Q: The target is the killer toxin from Basidiobolus meristosporus CBS 931.73.

Target sequence: MKQSIATAAAIFALSIGTTNGLGINCRGSSDCDFVANSGHVIAEMRQLCGGDQNQQFSNGQHIITVNEQITNFPVRRNFCAFTQNMGDRTIPKWKACQLLGFLADHGCNQCGSVPVDFPNVNDVSKGQLTVNRC

Starting minibinder: SPFEARMEEIRQALQEELKDFVATGLASPEKVEEFRQWARELYNALKVKYGEIFAREAAEAQQQ

A model of the two together, with the target as the first chain:
């Protein structure tokens, strides 16, 4: 039931976040569109969310890296989860992994950005976790 | 327009992917033609996708 309350809060935030501004989104490099199978990058990163949950990550620091094949051809690219627009703030790994969950729930398969204070803040310029080609 | 800019970025990125594929040493003439066909199909699919996304975003911005 607590997860349902958090889901309800996400639904409430989605209602608010659809009115203006750049909030949670699935934007990224064109390479995000070229990955062979939808749903692999963010889902794979979420499976790598073990380890030290209290490890801190500063602005621009790579938190998780996965290597994906571009569809139908032996070309591979790295995709990273990292922060942007954080100033001197840091986030712990458990928060980064929670944010990856919000991206997945939003329907992002390969790439995207989510404000670090989502759903209370839906503006990526206020600090964000980004998944993109790196 | 933002749509045209995005599609040009995709076109250029597909050219770079072909270059990188050729650099692997695995790009026979047959495989290059397969790449071109894949890229054409993907480009057209993404044109539809981004056309719809930018049209929706423009309509939503006008409703504010």
């Amino acid at each position: 039931m607590k997860q349902s309350i958090a889901t309800a809060a996400a639904i409430f935030a989605l209602s608010i976040g659809t009115t203006n501004g750049l909030g949670i989104n699935c934007r990224g490099s064109s390479d995000c569109d070229f990955v062979a199978n939808s749903g692999h990058v963010i889902a794979e990163m979420r499976q790598l969310c073990g380890g030290d949950q209290n490890q801190q990550f500063s602005n621009g620091q790579h938190i998780i890296t996965v290597n994906e094949q571009i569809t139908n051809f032996p070309v591979r690219r790295n995709f990273c989860a990292f922060t942007q627009n954080m100033g001197d703030r840091t986030i712990p790994k458990w928060k980064a992994c929670q944010l990856l969950g919000f991206l997945a729930d939003h329907g992002c398969n390969q790439c995207g950005s989510v404000p670090v204070d989502f759903p209370n803040v839906n503006d990526v310029s206020k600090g964000q976790l980004t998944v993109n080609r790196c | 327009s933002p749509f045209e800019a995005r599609m040009e970025e995709i076109r250029q990125a597909l050219q770079e992917e072909l270059k990188d594929f050729v650099a692997t040493g695995l790009a026979s003439p047959e495989k290059v033609e397969e790449f071109r066909q894949w890229a054409r199909e993907l480009y057209n699919a993404l044109k539809v996708k981004y056309g719809e996304i930018f049209a929706r975003e423009a309509a939503e911005a006008q409703q504010q």

A: All structures and binding outcomes here are computer predictions, with nothing measured.

Q: The first design makes L42K in the binder's second helix. The starting design has no reliable pose, so L42 has no known partner. True or false: the variant is predicted to bind less tightly than the start.

A: False; it is predicted to bind far more tightly and becomes the reference. K42 rests against the target's F34. Lysine's hydrocarbon stem can lie on that ring, and its positive tip may suit a surface that includes the acidic D33.

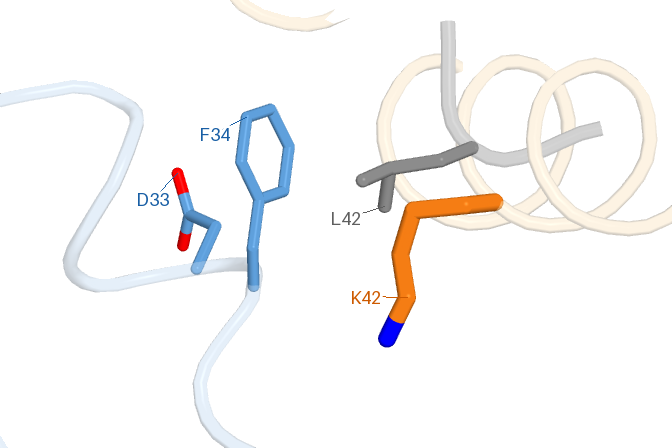
L42K near target D33 and F34, with the old side chain in gray, the new one in orange and target residues in blue. In every panel, a dashed line is a polar contact in that particular model; the description keeps to bonds found in a majority of the models.

Q: The binder's loop residue L26 lies against the target's P74. Is the L26R variant expected to bind less well than the reference?

A: Yes, it is predicted to bind much less well, so L26 stays. R26 finds no lasting partner, although the binder's W38 picks up the target's N72. A charged side chain is probably a poor substitute for leucine against proline's nonpolar ring.

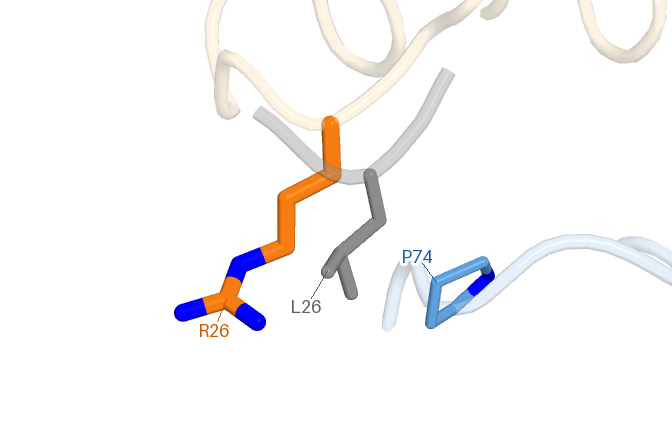
L26R with target P74.

Q: D20, in the binder's first helix, forms a salt bridge with the target's R77. If D20E were made, would predicted binding suffer?

A: Yes, predicted binding would suffer badly, and the reference stands. E20 keeps the salt bridge and also leans against R77, so the contacts don't explain the loss. Glutamate's extra length may simply fit the spacing less well.

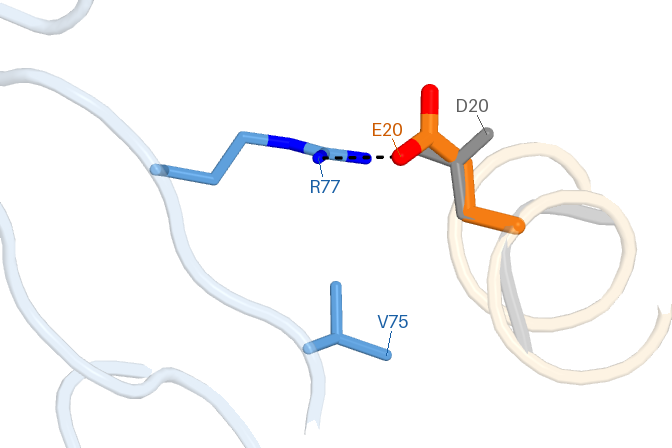
D20E with target V75 and R77, the old binder superimposed on the new pose.

Q: On the same helix, E17 touches the target's F34 and I70 and pairs with its R77, but sits near its negative D31. Does E17H cost us anything?

A: No, it gains predicted binding and joins L42K in the reference. H17 hydrogen-bonds to D31, keeps F34 and I70, and adds T71. Replacing a repulsion with a hydrogen bond probably outweighs the lost salt bridge. Elsewhere, the binder's R6 and W38 gain contact with the target's S30 and N72, while its A13 and L26 lose F34 and P74.

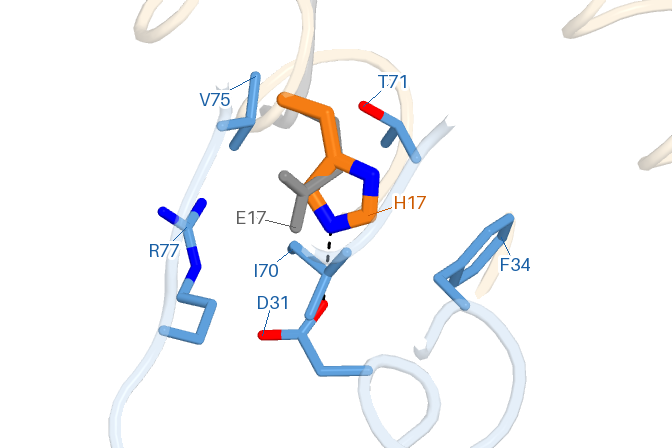
E17H with target D31, F34, I70, T71, V75 and R77.

Q: The binder's K42 now hydrogen-bonds to the backbone of target D33 as well as touching F34. What happens if we go with K42Y?

A: Predicted binding gets weaker, so lysine stays. Y42 makes both of those contacts, but the binder's W38 loses the target's N72. Lysine's advantage over both leucine and tyrosine may lie in its flexibility and its positive charge near D33.

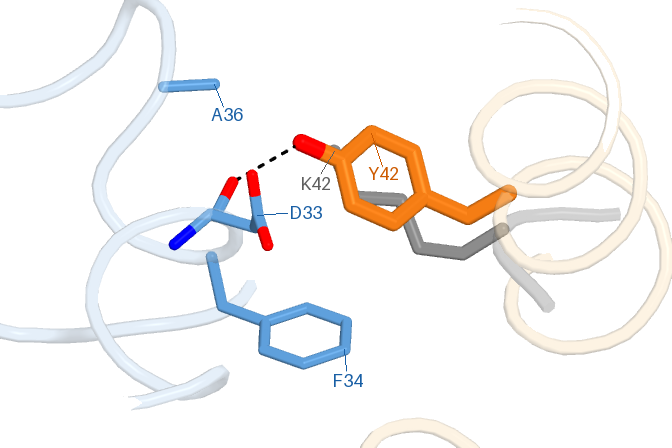
K42Y with target D33, F34 and A36.

Q: W38, in the binder's second helix, sits against the target's F34, T71, N72 and F73. True or false: the W38Y variant is predicted to bind less tightly than the reference.

A: False; it is predicted to bind far more tightly, and the reference now carries L42K, E17H and W38Y. Y38 keeps T71, N72 and F73 but gives up F34. The smaller ring may settle better against this target loop, though the contacts alone don't account for so large a gain.

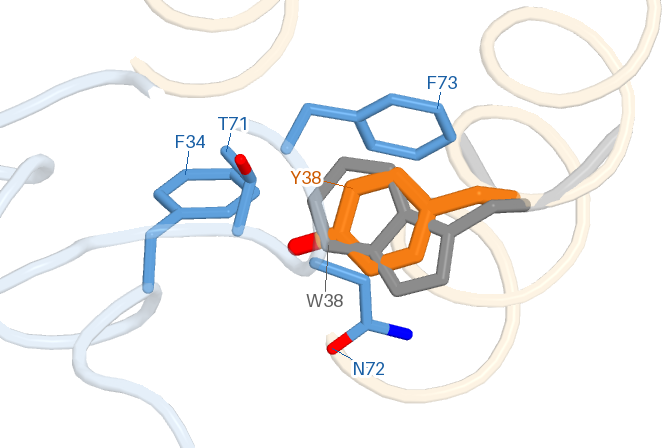
W38Y with target F34, T71, N72 and F73, the old binder superimposed on the new pose.

Q: Farther along that helix, L46 covers the target's D33 and F34. Is the L46K variant expected to bind less well than the reference?

A: Yes, its predicted binding is far weaker, and L46 is kept. K46 still touches F34 and hydrogen-bonds to the D33 backbone, and the binder's H17 gains the target's V75. However, the binder's R6 loses its hold on the target's G28, S30 and D33. The new charge may crowd the positive residues already gathered around D33.

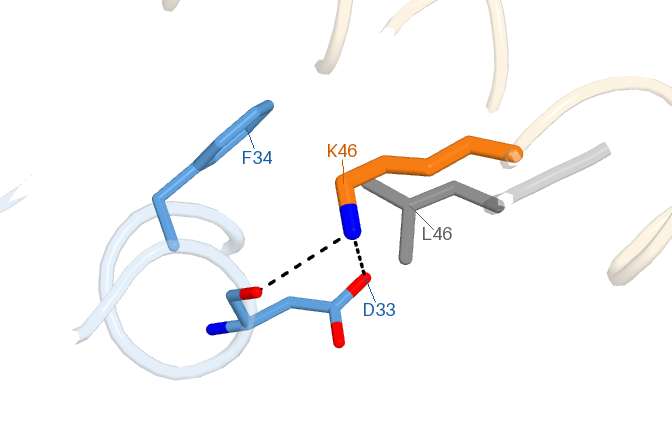
L46K with target D33 and F34.

Q: If that same leucine over target D33 and F34 were changed by L46R, would predicted binding suffer?

A: Yes, predicted binding would fall sharply, leaving the reference as it is. R46 makes a salt bridge and a backbone hydrogen bond with D33 but leaves F34. The binder's K42 loses its hydrogen bond to D33, its Y50 stops resting on D33, and its R6 slips off the target's S30. The new salt bridge seems to come at the expense of the neighbors.

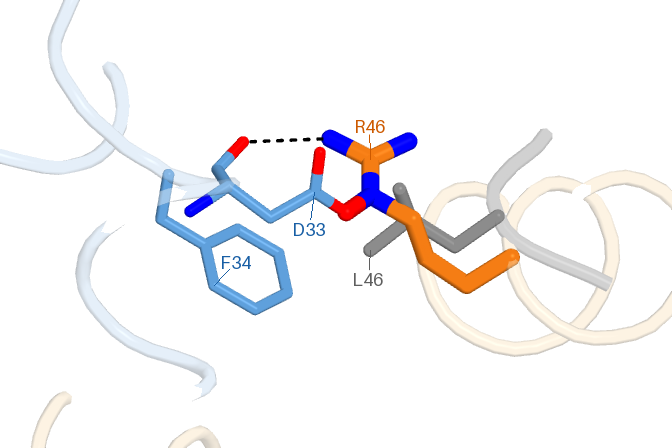
L46R with target D33 and F34.

Q: The binder's Y38 lies along the target's T71, N72 and F73. Does Y38M cost us anything?

A: Yes, predicted binding drops, so tyrosine remains. M38 holds T71 and F73 but not N72, and the binder's R6 loses the target's S30. With tryptophan and methionine both trailing tyrosine, a single flat ring with a polar tip seems the best fit.

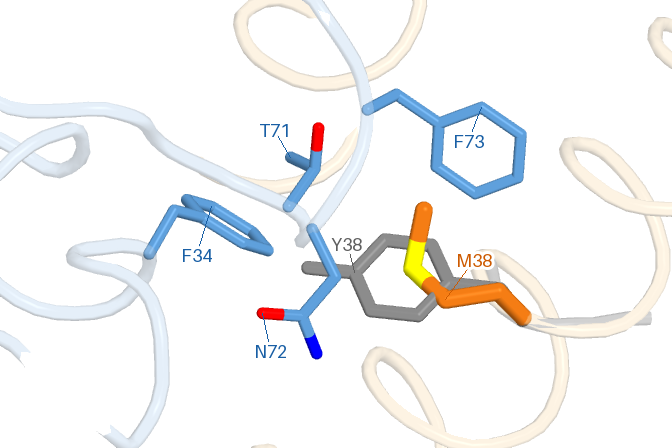
Y38M with target F34, T71, N72 and F73.

Q: The binder's own E34, in its second helix, touches the target's F73. What happens if we go with E34G?

A: Very little; predicted binding is roughly unchanged, and the mutation is not carried forward. G34 only grazes F73. The glutamate contact probably adds little, since other binder residues also surround that ring.

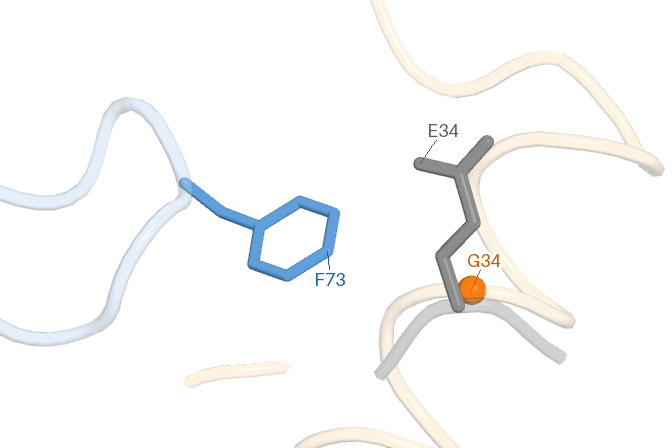
Binder mutation E34G with target F73.

Q: Back to the binder's L46, on target D33 and F34. True or false: the L46W variant is predicted to bind less tightly than the reference.

A: False; predicted binding is about equal, and the reference keeps leucine. W46 covers both residues and hydrogen-bonds to the D33 backbone, while the binder's K42 loses that bond and its K49 loses a salt bridge to D33. These changes may cancel. Taken with lysine and arginine, this suggests the position accepts hydrophobic bulk but not positive charge.

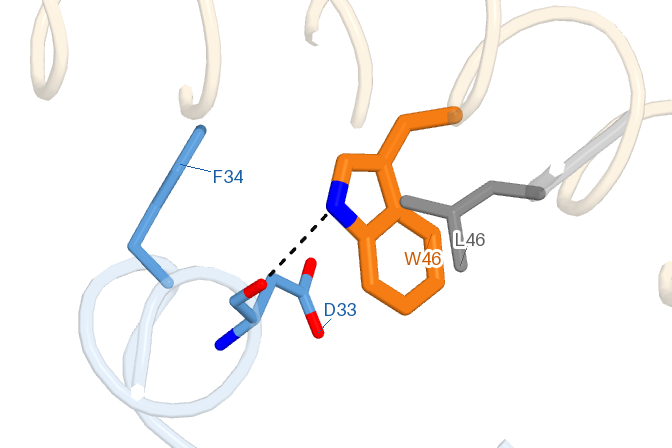
L46W with target D33 and F34.

Q: P2, at the start of the binder's first helix, has no consistent contact with the target. Is the P2A variant expected to bind less well than the reference?

A: No, comparable binding is predicted, and P2 stays. A2 also stays clear of the target, so this position probably has little bearing on the interface.

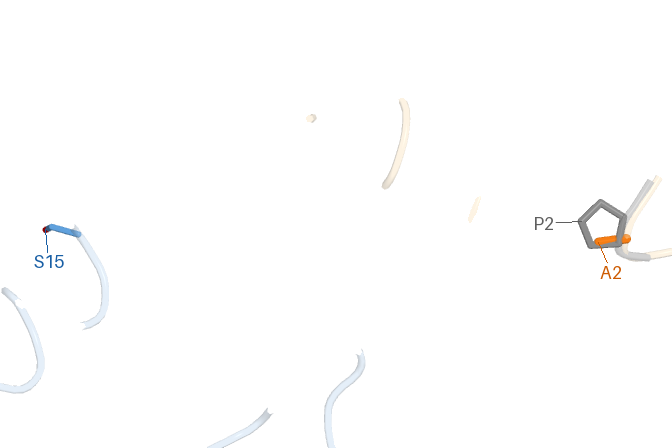
P2A with target S15.

Q: K31, in the binder's second helix, just brushes the target's F73. If K31R were made, would predicted binding suffer?

A: No, it is predicted to hold steady, and the reference is unchanged. R31 lies more fully against F73, as arginine's flat end often does with aromatic rings, but this extra contact appears to be worth little.

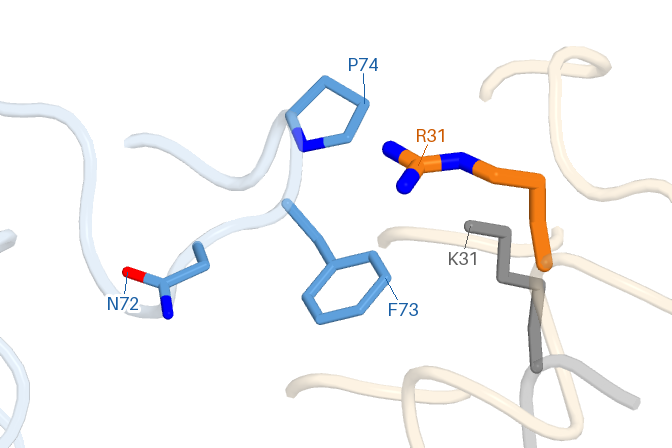
Binder mutation K31R with target N72, F73 and P74.

Q: F21, in the binder's first helix, nestles against the target's F73 and P74. Does F21L cost us anything?

A: Yes, a great deal of predicted binding is lost, so F21 is retained. L21 still reaches both residues, and the binder's K31 gains F73, but its Y38 loses the target's N72. Leucine probably cannot match an aromatic face against the phenylalanine and proline rings.

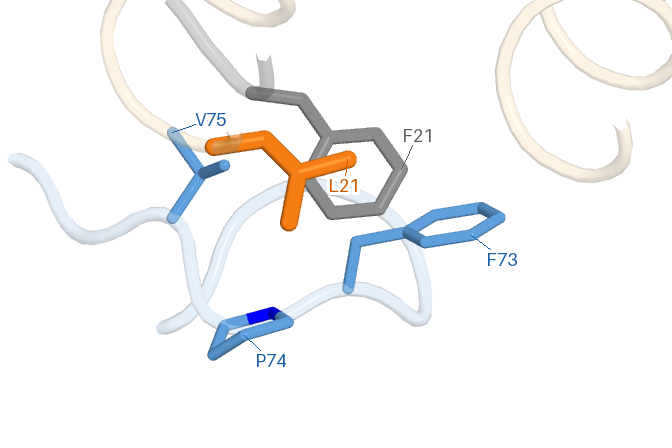
F21L with target F73, P74 and V75.

Q: The binder's R6, in the first helix, hydrogen-bonds to the backbone of target G28, touches S30 and forms a salt bridge with D33. What happens if we go with R6K?

A: Predicted binding stays about level, and R6 remains. K6 only skims the target's G28, S29, S30 and D33, while the binder's E9 gains a hydrogen bond to S30. That bond may compensate, or R6 may matter less than its contacts suggest. If so, its lost contacts alone would not explain the L46K result.

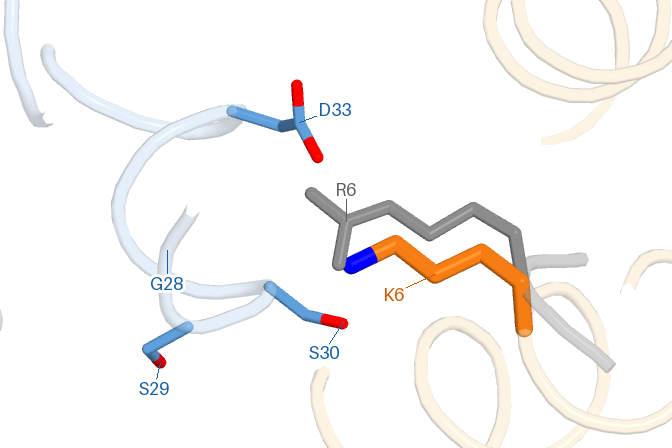
R6K with target G28, S29, S30 and D33.

Q: Take the binder's F21 again, against target F73 and P74. True or false: the F21V variant is predicted to bind less tightly than the reference.

A: True, it is predicted to bind far less tightly, and phenylalanine stays. V21 touches F73 but no longer reaches P74, though the binder's D20 gains the target's V75. Both smaller hydrophobic residues fall well short, which points to a need for the ring's size and shape.

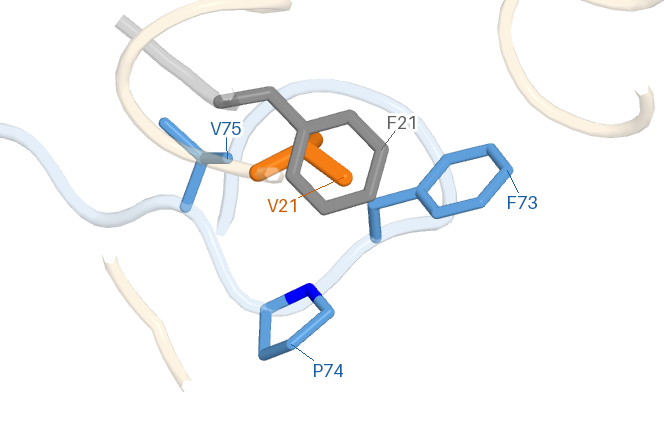
F21V with target F73, P74 and V75.

Q: Which design is best overall?

A: The one combining E17H, W38Y and L42K. It is predicted to bind far better than the start, and its modelled interface is reliable.

Final sequence: SPFEARMEEIRQALQEHLKDFVATGLASPEKVEEFRQYAREKYNALKVKYGEIFAREAAEAQQQ

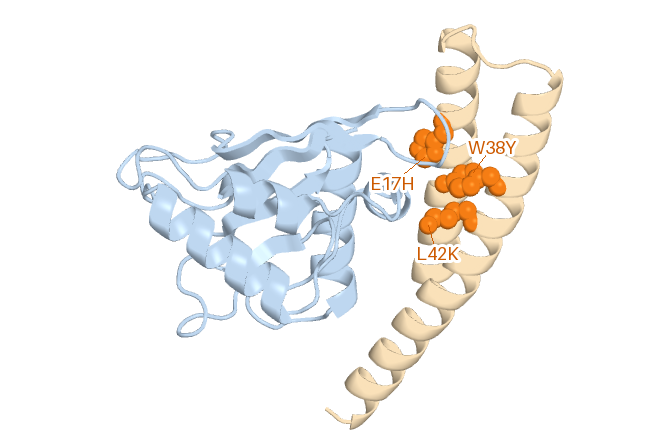
The final complex, with the target in pale blue, the binder in pale orange and the side chains that differ from the start as orange spheres.

Q: What does this target want from a binder?

A: The predictions favor two helices that cover the target's F34 and its loop from I70 to P74. On that loop, they favor phenylalanine at binder position 21, against F73 and P74, and tyrosine at 38, along T71 to F73, with the binder's F35 also meeting F73. Around the target's F34, they favor the binder's hydrophobic I10 and L14, neither of which is varied here, along with lysine at 42 and leucine or tryptophan at 46.

Among polar contacts, they favor histidine at binder position 17 beside the target's D31, and the short aspartate at 20 opposite its R77. The binder's R6, K42, K49 and Y50 attend to the target's D33. Binder positions 2, 6, 31 and 34 each tolerate the one substitution tried.

The predictions argue against glutamate at binder position 17 or 20, smaller aliphatic residues at 21, arginine at 26, tryptophan or methionine at 38, leucine or tyrosine at 42, and positive charge at 46, even when it forms a salt bridge.